Target, a bacterial nucleoside 2-deoxyribosyltransferase: MEKAYISISFKNRKKLDAEISALKEVLQKHNIRPQVFVDEYVFSPEQEKEMMEQATKDISESSLLIAELTEKAIGVGIEVGYAAALKIPVLYVKHKNAEYSKTIGGLSAKVISYENTEDLKKQLDQYLNLN

Starting antibody Fv, numbered sequentially along each chain: VH: EVQLVESGGGLVQPGGSLRLSCAASGFTISDYVIHWVRQAPGKGLEWVAEFYALANRAYYADSVKGRFTISADTSKNTAYLQMNSLRAEDTAVYYCARGHDNWSLIFAGKYLAYWGQGTLVTVSS VL: DIQMTQSPSSLSASVGDRVTITCRASQSIYNRLAWYQQKPGKAPKLLIYSATTLQSGVPSRFSGSRSGTDFTLTISSLQPEDFATYYCQQVSNFPRTFGQGTKVEIK

Predicted structure:
Amino acid sequence: MEKAYISISFKNRKKLDAEISALKEVLQKHNIRPQVFVDEYVFSPEQEKEMMEQATKDISESSLLIAELTEKAIGVGIEVGYAAALKIPVLYVKHKNAEYSKTIGGLSAKVISYENTEDLKKQLDQYLNLN
Amino acid sequence: EVQLVESGGGLVQPGGSLRLSCAASGFTISDYVIHWVRQAPGKGLEWVAEFYALANRAYYADSVKGRFTISADTSKNTAYLQMNSLRAEDTAVYYCARGHDNWSLIFAGKYLAYWGQGTLVTVSS
Amino acid sequence: DIQMTQSPSSLSASVGDRVTITCRASQSIYNRLAWYQQKPGKAPKLLIYSATTLQSGVPSRFSGSRSGTDFTLTISSLQPEDFATYYCQQVSNFPRTFGQGTKVEIK
């Protein structure tokens, strides 16, 4: 089964339960396994090297990276850069009212600027139908 | 011009080993997913393996898992299929193939847009 | 494994005929399906990907469609160069399984 790596900052994860559920629902409909990295692991502050080694390994095993960047996060930006270097497609997902990052957009195959979770699901479904 | 040229096929006894090569030109082999697909004489197509060298990611059909290893040498722009413990049922024409050109498509690497001419492997006593 | 059942296994047709070949997946593969053409002694050639998208350089008489797990390749007006064997392949999951093929022969 193809895998999508969902990149989201640890800080922002708890604010976006509905949005992450929406992403998972559509990915699963398309036979793509969603992986929310921050939900799968617990790393201590001293394990920053181990954490990034695991993240880069998991990205390299993925067919898609979804960057949730409604709020900017350096860690998500680094993961986007890593995926782009491996020619793994990046979907830049943000709420329509959030500030746009030109550098992330420039590395992304698609930008999904969503109004609500129904709109997010519609746009992701449309992208996956064409790709 | 994108080209793939297989070589290394031949006659081998059961239990033997053979290494197939897939020489690529017109693209950098590590940037794309490379597949091996085989076709037994008079039969249909069977997917064997796929490899994405840039990500060091490989997958195999159950019928060959543990016996075949796909790899690449980026300095030679060549992919390989190492076939060990060969069986009569491995007799086939082996094709290497490359995924589609569009890196932004999730499944593009799985659609086989370019194919080599094939190389025959015969496993017989 | 996802099985791809292709029908018919062979057909005879004349130049100019409309030809329809079907493939059924044993489970949902969404639109993750390709069609290939293979002539004797040659490698397969990609015709259609993502169930409905025509590969560059493929004549517009070829088209693909999907209804649930049923997929159709249509040749609107058969040409002499279209006599070949056609294969579908699902790429939704491992292994990437092919249908058994449909041989299109001259009537």
């Amino acid at each position: 089964m193809e895998k999508a790596y969902i990149s989201i900052s640890f800080k922002n994860r708890k604010k976006l339960d509905a949005e992450i559920s929406a992403l998972k629902e559509v990915l699963q409909k398309h036979n793509i396994r969603p992986q929310v990295f921050v939900d799968e692991y617990v790393f201590s502050p001293e394990q920053e090297k181990e954490m990034m080694e695991q993240a880069t390994k998991d990205i390299s095993e993925s067919s898609l990276l979804i960057a949730e960047l409604t709020e900017k996060a350096i860690g998500v930006g680094i993961e986007v850069g890593y995926a782009a270097a491996l020619k793994i497609p990046v979907l830049y997902v943000k709420h329509k009212n959030a500030e746009y990052s030109k550098t992330i957009g420039g590395l992304s195959a698609k930008v999904i600027s969503y109004e609500n979770t129904e709109d997010l699901k519609k746009q992701l479904d449309q992208y996956l139908n064409l790709n | 011009e994108v080209q793939l040229v297989e070589s290394g096929g031949g006659l081998v006894q059961p239990g033997g080993s053979l290494r197939l090569s897939c020489a690529a030109s017109g693209f950098t082999i590590s940037d794309y997913v490379i597949h091996w697909v085989r076709q037994a004489p008079g039969k249909g197509l069977e997917w064997v393996a796929e490899f994405y060298a840039l990500a060091n990611r490989a997958y195999y059909a159950d019928s060959v898992k543990g016996r075949f290893t796909i790899s690449a040498d980026t300095s030679k722009n060549t992919a390989y299929l190492q076939m060990n413990s060969l069986r009569a049922e491995d007799t086939a024409v082996y094709y290497c193939a490359r995924g589609h050109d569009n890196w932004s498509l999730i499944f593009a690497g799985k659609y086989l847009a370019y194919w080599g001419q094939g190389t025959l492997v015969t496993v017989s006593s | 494994d996802i099985q791809m059942t292709q029908s018919p296994s062979s057909l005879s047709a004349s130049v100019g005929d409309r030809v329809t070949i079907t493939c059924r997946a044993s489970q949902s593969i969404y639109n993750r399906l390709a069609w290939y053409q293979q002539k004797p002694g040659k490698a397969p050639k990609l015709l259609i990907y993502s169930a409905t998208t025509l590969q560059s350089g493929v004549p517009s008489r070829f088209s693909g469609s999907r209804s649930g797990t049923d997929f159709t390749l249509t040749i609107s007006s058969l040409q002499p160069e279209d006599f070949a064997t056609y294969y579908c392949q699902q790429v939704s999951n491992f292994p990437r399984t092919f249908g058994q093929g449909t041989k299109v022969e001259i009537k």

All structures here are predictions, and the binding outcomes are computed from them rather than measured.

## Mutant 1

Q: What does heavy-chain p.Tyr52Val/p.Leu54Thr / light-chain p.Tyr30Gly do?

A: Computed binding goes down, so the starting design remains the parent. Heavy-chain Val52 loses the hydrogen bond to the target's Leu86 backbone, and Thr54 only grazes that leucine. Light-chain Gly30 gives up tyrosine's packing against target His30 and Asn129 and its hydrogen bond to Asn129. The smaller side chains probably leave both patches poorly covered.

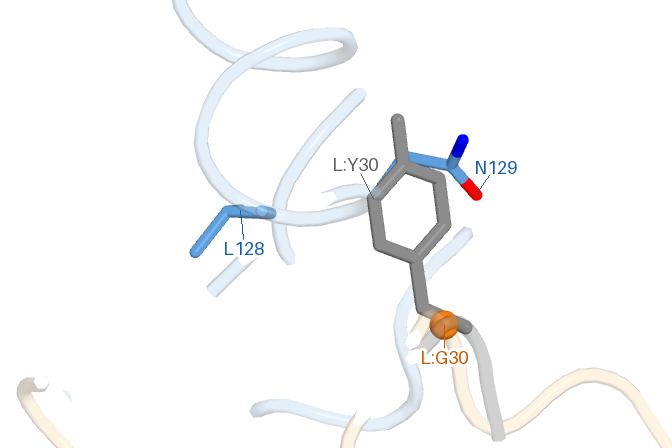
Light-chain p.Tyr30Gly near target Leu128 and Asn129, with the old binder overlaid on the new pose (old side chain gray, new orange, target blue). The close-ups each come from a single predicted structure, whose polar contacts are dashed; only those that persist from model to model count as bonds in the text.

## Mutant 2

Q: How does heavy-chain p.Arg57Lys/p.Phe107Glu / light-chain p.Tyr30Phe fare?

A: The predicted effect is strongly negative, and the antibody cannot be placed reliably. In the parent, heavy-chain Arg57 hydrogen-bonds to the backbone of target Ser60 and Ser62, heavy-chain Phe107 lies against target Glu2 and Ile32, and light-chain Tyr30 bonds to target Asn129. A glutamate near Glu2 could be repelled, but no substitution is tested separately.

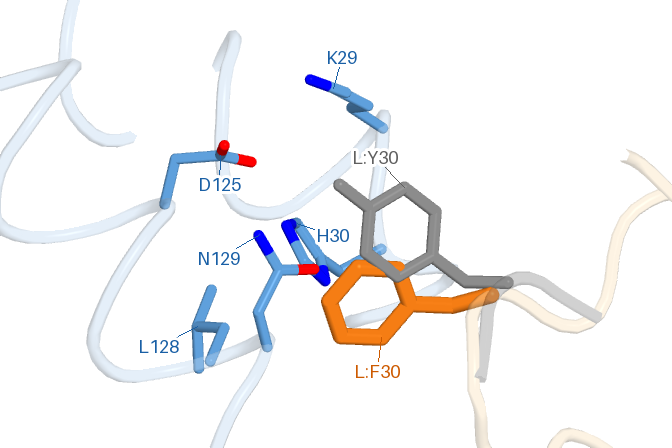
Light-chain p.Tyr30Phe overlaid on the parent's pose, near target His30, Leu128 and Asn129.

## Mutant 3

Q: What follows from heavy-chain p.Tyr52Phe/p.Leu54Met / light-chain p.Ile29Asn?

A: Computed binding goes down sharply. The parent's heavy-chain Tyr52 and Leu54 both meet target Leu86, while light-chain Ile29 only brushes target Asn31. The mutant has no dependable pose, so its contacts cannot explain the drop.

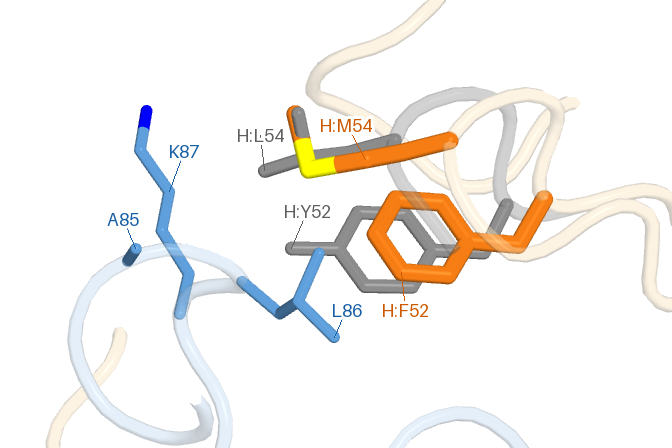
Heavy-chain p.Tyr52Phe/p.Leu54Met beside target Ala85, Leu86 and Lys87.

## Mutant 4

Q: What about heavy-chain p.Tyr52Thr alone?

A: Computed binding is about the same, and the parent stays. Threonine loses the hydrogen bond to the target's Leu86 backbone, and heavy-chain Asp31 stops resting against target Lys87. Neither contact appears essential here.

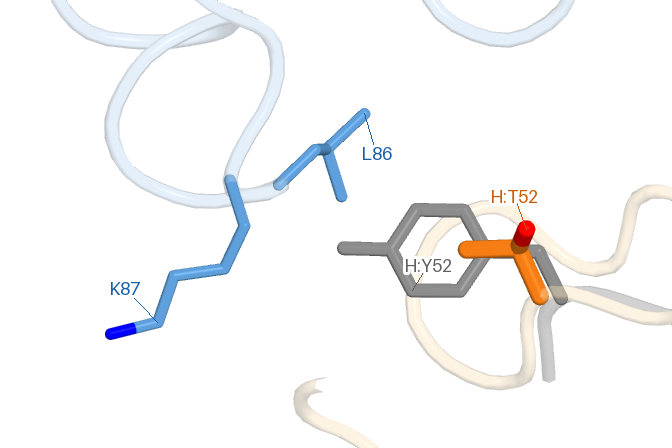
Heavy-chain p.Tyr52Thr near target Leu86 and Lys87.

## Mutant 5

Q: What does heavy-chain p.Leu105Glu do?

A: It is predicted to improve binding, and this mutant becomes the parent. Both side chains at this CDR-H3 position lie against target Asn131, so the contacts do not explain the gain. Glutamate may simply suit that polar neighbor better than leucine does.

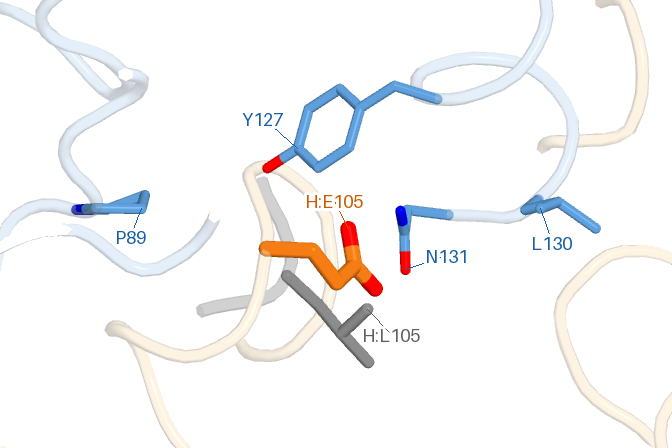
Heavy-chain p.Leu105Glu with target Pro89, Tyr127, Leu130 and Asn131.

## Mutant 6

Q: How does heavy-chain p.Leu54Phe/p.Trp103Leu / light-chain p.Asn31Gly compare with the parent?

A: It is predicted to impair binding severely. Heavy-chain Phe54 keeps contact with target Leu86 but not Lys87, and Leu103 also leaves Lys87, merely skimming Pro89. Light-chain Gly31 loses the hydrogen bond to the target's Asn129 backbone. Uncovering the lysine's long hydrocarbon stem may contribute to the loss.

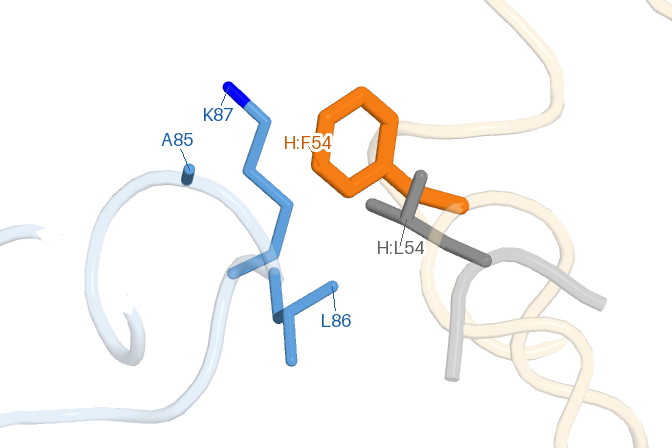
Heavy-chain p.Leu54Phe beside target Ala85, Leu86 and Lys87.

## Mutant 7

Q: What happens with heavy-chain p.Ser104Lys / light-chain p.Tyr30Asp/p.Asn93Leu?

A: Computed binding goes up, and all three substitutions pass into the new parent. Heavy-chain Lys104 settles against target Ala109, which serine hardly reaches. Light-chain Asp30 gives up tyrosine's contact with target Lys29 but stays against His30 and adds a hydrogen bond to it. Light-chain Leu93 loses a hydrogen bond to the target's Met1 backbone while extending its packing from Met1 to target Asn31. Closer packing may help, though no single substitution can take the credit.

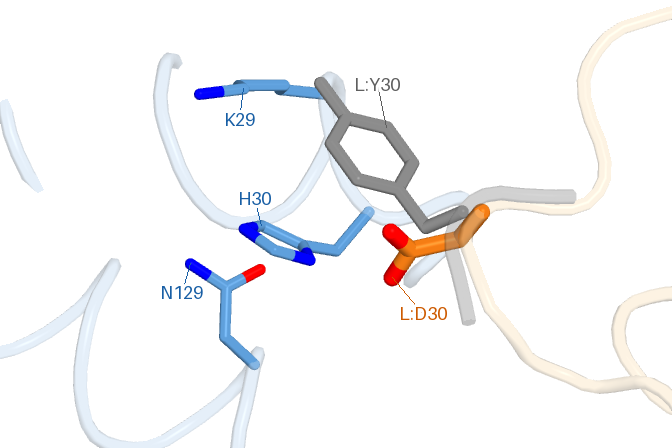
Light-chain p.Tyr30Asp with target Lys29, His30 and Asn129.

## Mutant 8

Q: What is the effect of light-chain p.Asn31Ser?

A: The predicted effect is neutral, and the parent is kept. Serine hydrogen-bonds to the target's Asn129 backbone as asparagine does, suggesting that either small polar side chain serves. Additional light-chain contacts with target His30 and Asn129 bring no net benefit.

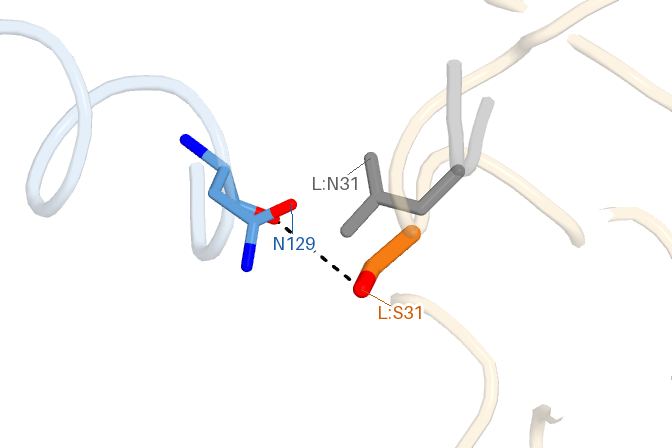
Light-chain p.Asn31Ser beside target Asn129.

## Mutant 9

Q: How does heavy-chain p.Lys110Ile / light-chain p.Asn31Lys/p.Leu93Val fare?

A: Computed binding goes down steeply. Heavy-chain position 110 only grazes target Glu2 either way, and light-chain Lys31 retains the bond to the target's Asn129 backbone. However, the shorter light-chain Val93 no longer reaches target Asn31, and light-chain Arg32 loses its hydrogen bonds to the backbone of target Leu128 and Asn131. The new lysine might disturb this adjacent, like-charged arginine.

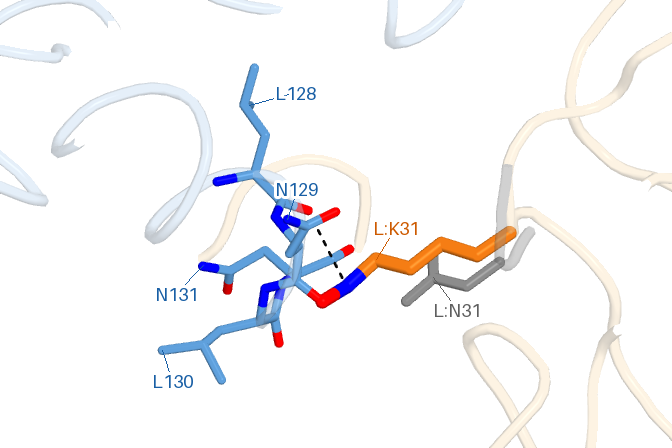
Light-chain p.Asn31Lys alongside target Leu128 through Asn131.

## Mutant 10

Q: What comes of heavy-chain p.Asp31Glu/p.Tyr52Thr/p.Leu54Tyr?

A: The predicted effect is strongly negative. Heavy-chain Glu31 preserves the salt bridge to target Lys87, but Tyr54 loses that lysine while still touching Leu86. Heavy-chain Thr52 and Arg57 lack the parent's bonds to the backbone of target Leu86 and Ser62, respectively. Since p.Tyr52Thr alone is neutral in an earlier parent, a poorly fitting ring at position 54 is a plausible but unproven cause.

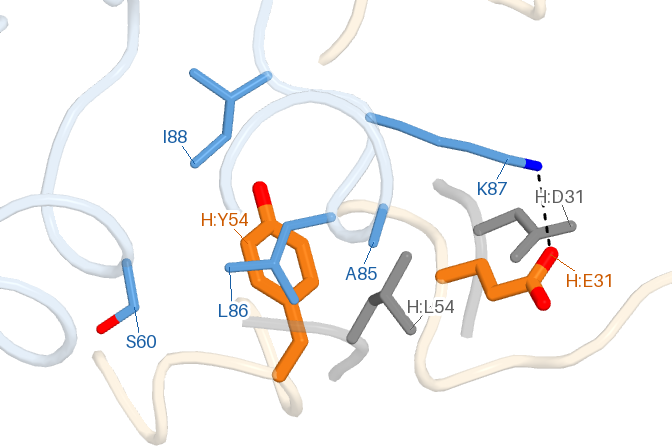
Heavy-chain p.Asp31Glu/p.Leu54Tyr near target Ser60, Leu86 and Lys87.

## Mutant 11

Q: What does light-chain p.Thr52Ser do?

A: Computed binding holds level, and the parent stays. Neither side chain at this CDR-L2 position makes a lasting contact with the target, which probably explains the tolerance.

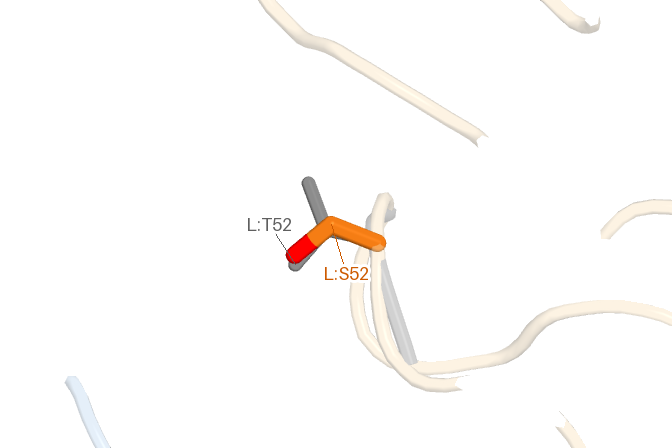
Light-chain p.Thr52Ser, with no target residue close enough to draw.

## Mutant 12

Q: What about heavy-chain p.Val33Glu?

A: It is predicted to leave binding much the same and is not adopted. Neither valine nor glutamate at this CDR-H1 position steadily engages the target. Light-chain Phe94 loses contact with target Glu2 at no evident cost.

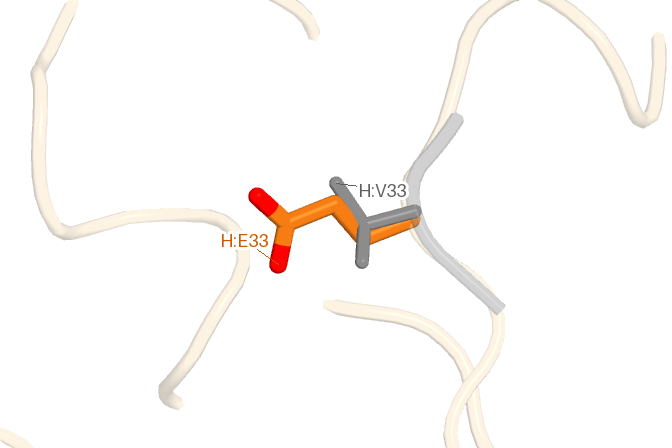
Heavy-chain p.Val33Glu, with no target residue within drawing range.

## Mutant 13

Q: What happens with heavy-chain p.Trp103Tyr/p.Lys104Ile / light-chain p.Ser28Tyr?

A: The combination is predicted to impair binding. Heavy-chain Tyr103 and Ile104 still lie against target Lys87 and Ala109, respectively. Light-chain Tyr28 keeps its backbone bond to target Asn31 and adds a hydrogen bond to the target's Lys29 backbone. Light-chain Phe94 leaves target Glu2, but it also does so in the neutral mutant 12, so the contacts offer no clear explanation.

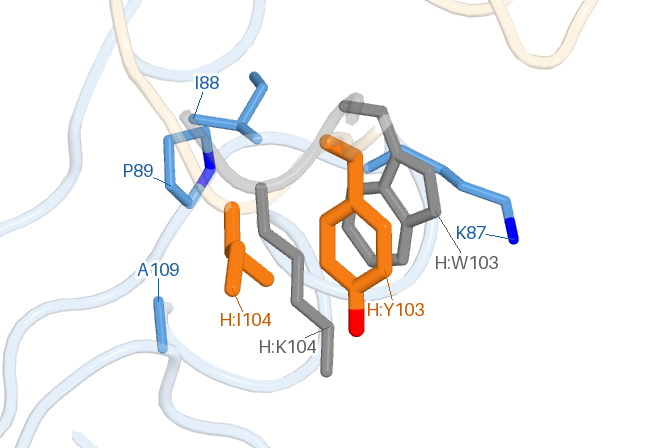
Heavy-chain p.Trp103Tyr/p.Lys104Ile with target Lys87, Ile88, Pro89 and Ala109.

## Mutant 14

Q: How does heavy-chain p.Val33Leu/p.Lys104Arg / light-chain p.Asp30Tyr compare?

A: Computed binding barely moves, and the parent is retained. Heavy-chain Leu33 stays clear of the target, while Arg104 keeps the contact with target Ala109 and bonds through its backbone to Tyr127. Light-chain Tyr30 trades aspartate's hydrogen bond to target His30 for one to Asn129, lying against both and Lys29. The two arrangements seem comparable, so aspartate may be dispensable.

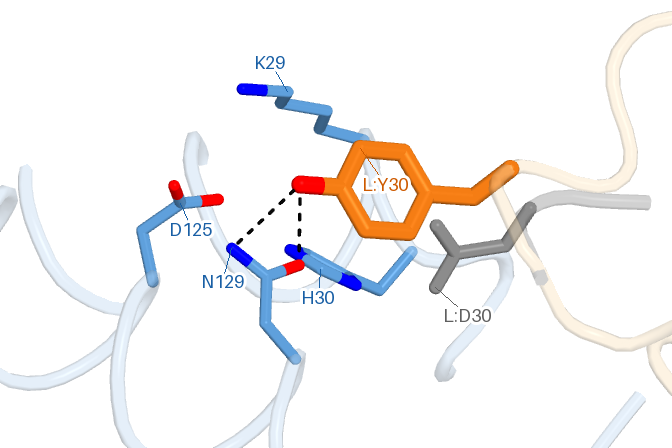
Light-chain p.Asp30Tyr near target Lys29, His30, Asp125 and Asn129.

## Mutant 15

Q: What is the effect of heavy-chain p.Tyr59Phe?

A: The predicted effect is neutral, leaving the parent in place. Tyrosine only brushes target Glu61, and phenylalanine makes no persistent contact, so the hydroxyl apparently contributes little.

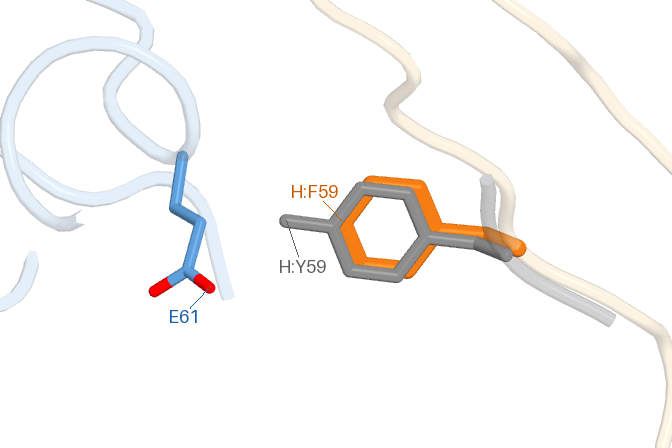
Heavy-chain p.Tyr59Phe near target Glu61.

## What the predictions favor

The best design is mutant 7, carrying heavy-chain p.Ser104Lys/p.Leu105Glu / light-chain p.Tyr30Asp/p.Asn93Leu. Its computed binding is far above that of the starting design.

Its sequence: VH: EVQLVESGGGLVQPGGSLRLSCAASGFTISDYVIHWVRQAPGKGLEWVAEFYALANRAYYADSVKGRFTISADTSKNTAYLQMNSLRAEDTAVYYCARGHDNWKEIFAGKYLAYWGQGTLVTVSS VL: DIQMTQSPSSLSASVGDRVTITCRASQSIDNRLAWYQQKPGKAPKLLIYSATTLQSGVPSRFSGSRSGTDFTLTISSLQPEDFATYYCQQVSLFPRTFGQGTKVEIK

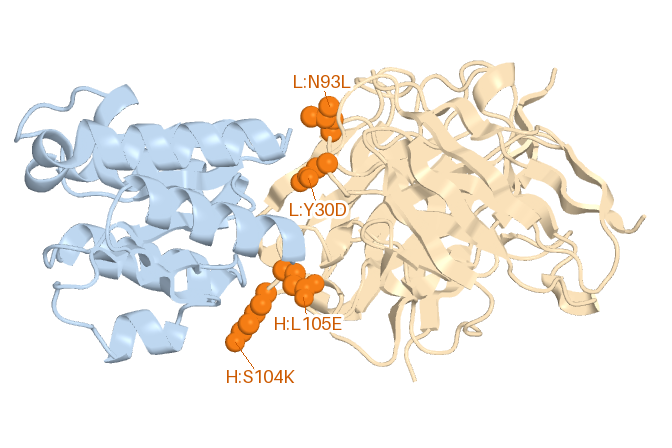
The final complex, with the target pale blue, the binder pale orange and side chains that differ from the start as orange spheres.

On the heavy chain, the predictions favor keeping Leu54 and Trp103 as hydrophobic cover for the target's Leu86–Lys87 patch, with acidic Asp31 pairing with the lysine. Arg57 bonds to the backbone of target Ser60 and Ser62, while Ile106 and Phe107 rest against target Leu64 and Glu2. Glutamate at heavy-chain 105 is the only gain traced to a single substitution, and a long lysine or arginine appears to suit position 104 beside target Ala109.

On the light chain, they favor a hydrogen-bonding aspartate or tyrosine at 30, a small polar residue at 31, and leucine at 93 spanning target Met1 and Asn31. Arg32 bonds to the target's C-terminal backbone, and Arg96 forms a salt bridge with target Glu2.

The predictions disfavor combinations that replace heavy-chain Leu54 or Trp103, put glutamate at heavy-chain 107, reduce light-chain 30 or 31 to glycine, or place lysine at light-chain 31. Each of these warnings rests on mutants with several substitutions, so the individual costs remain uncertain.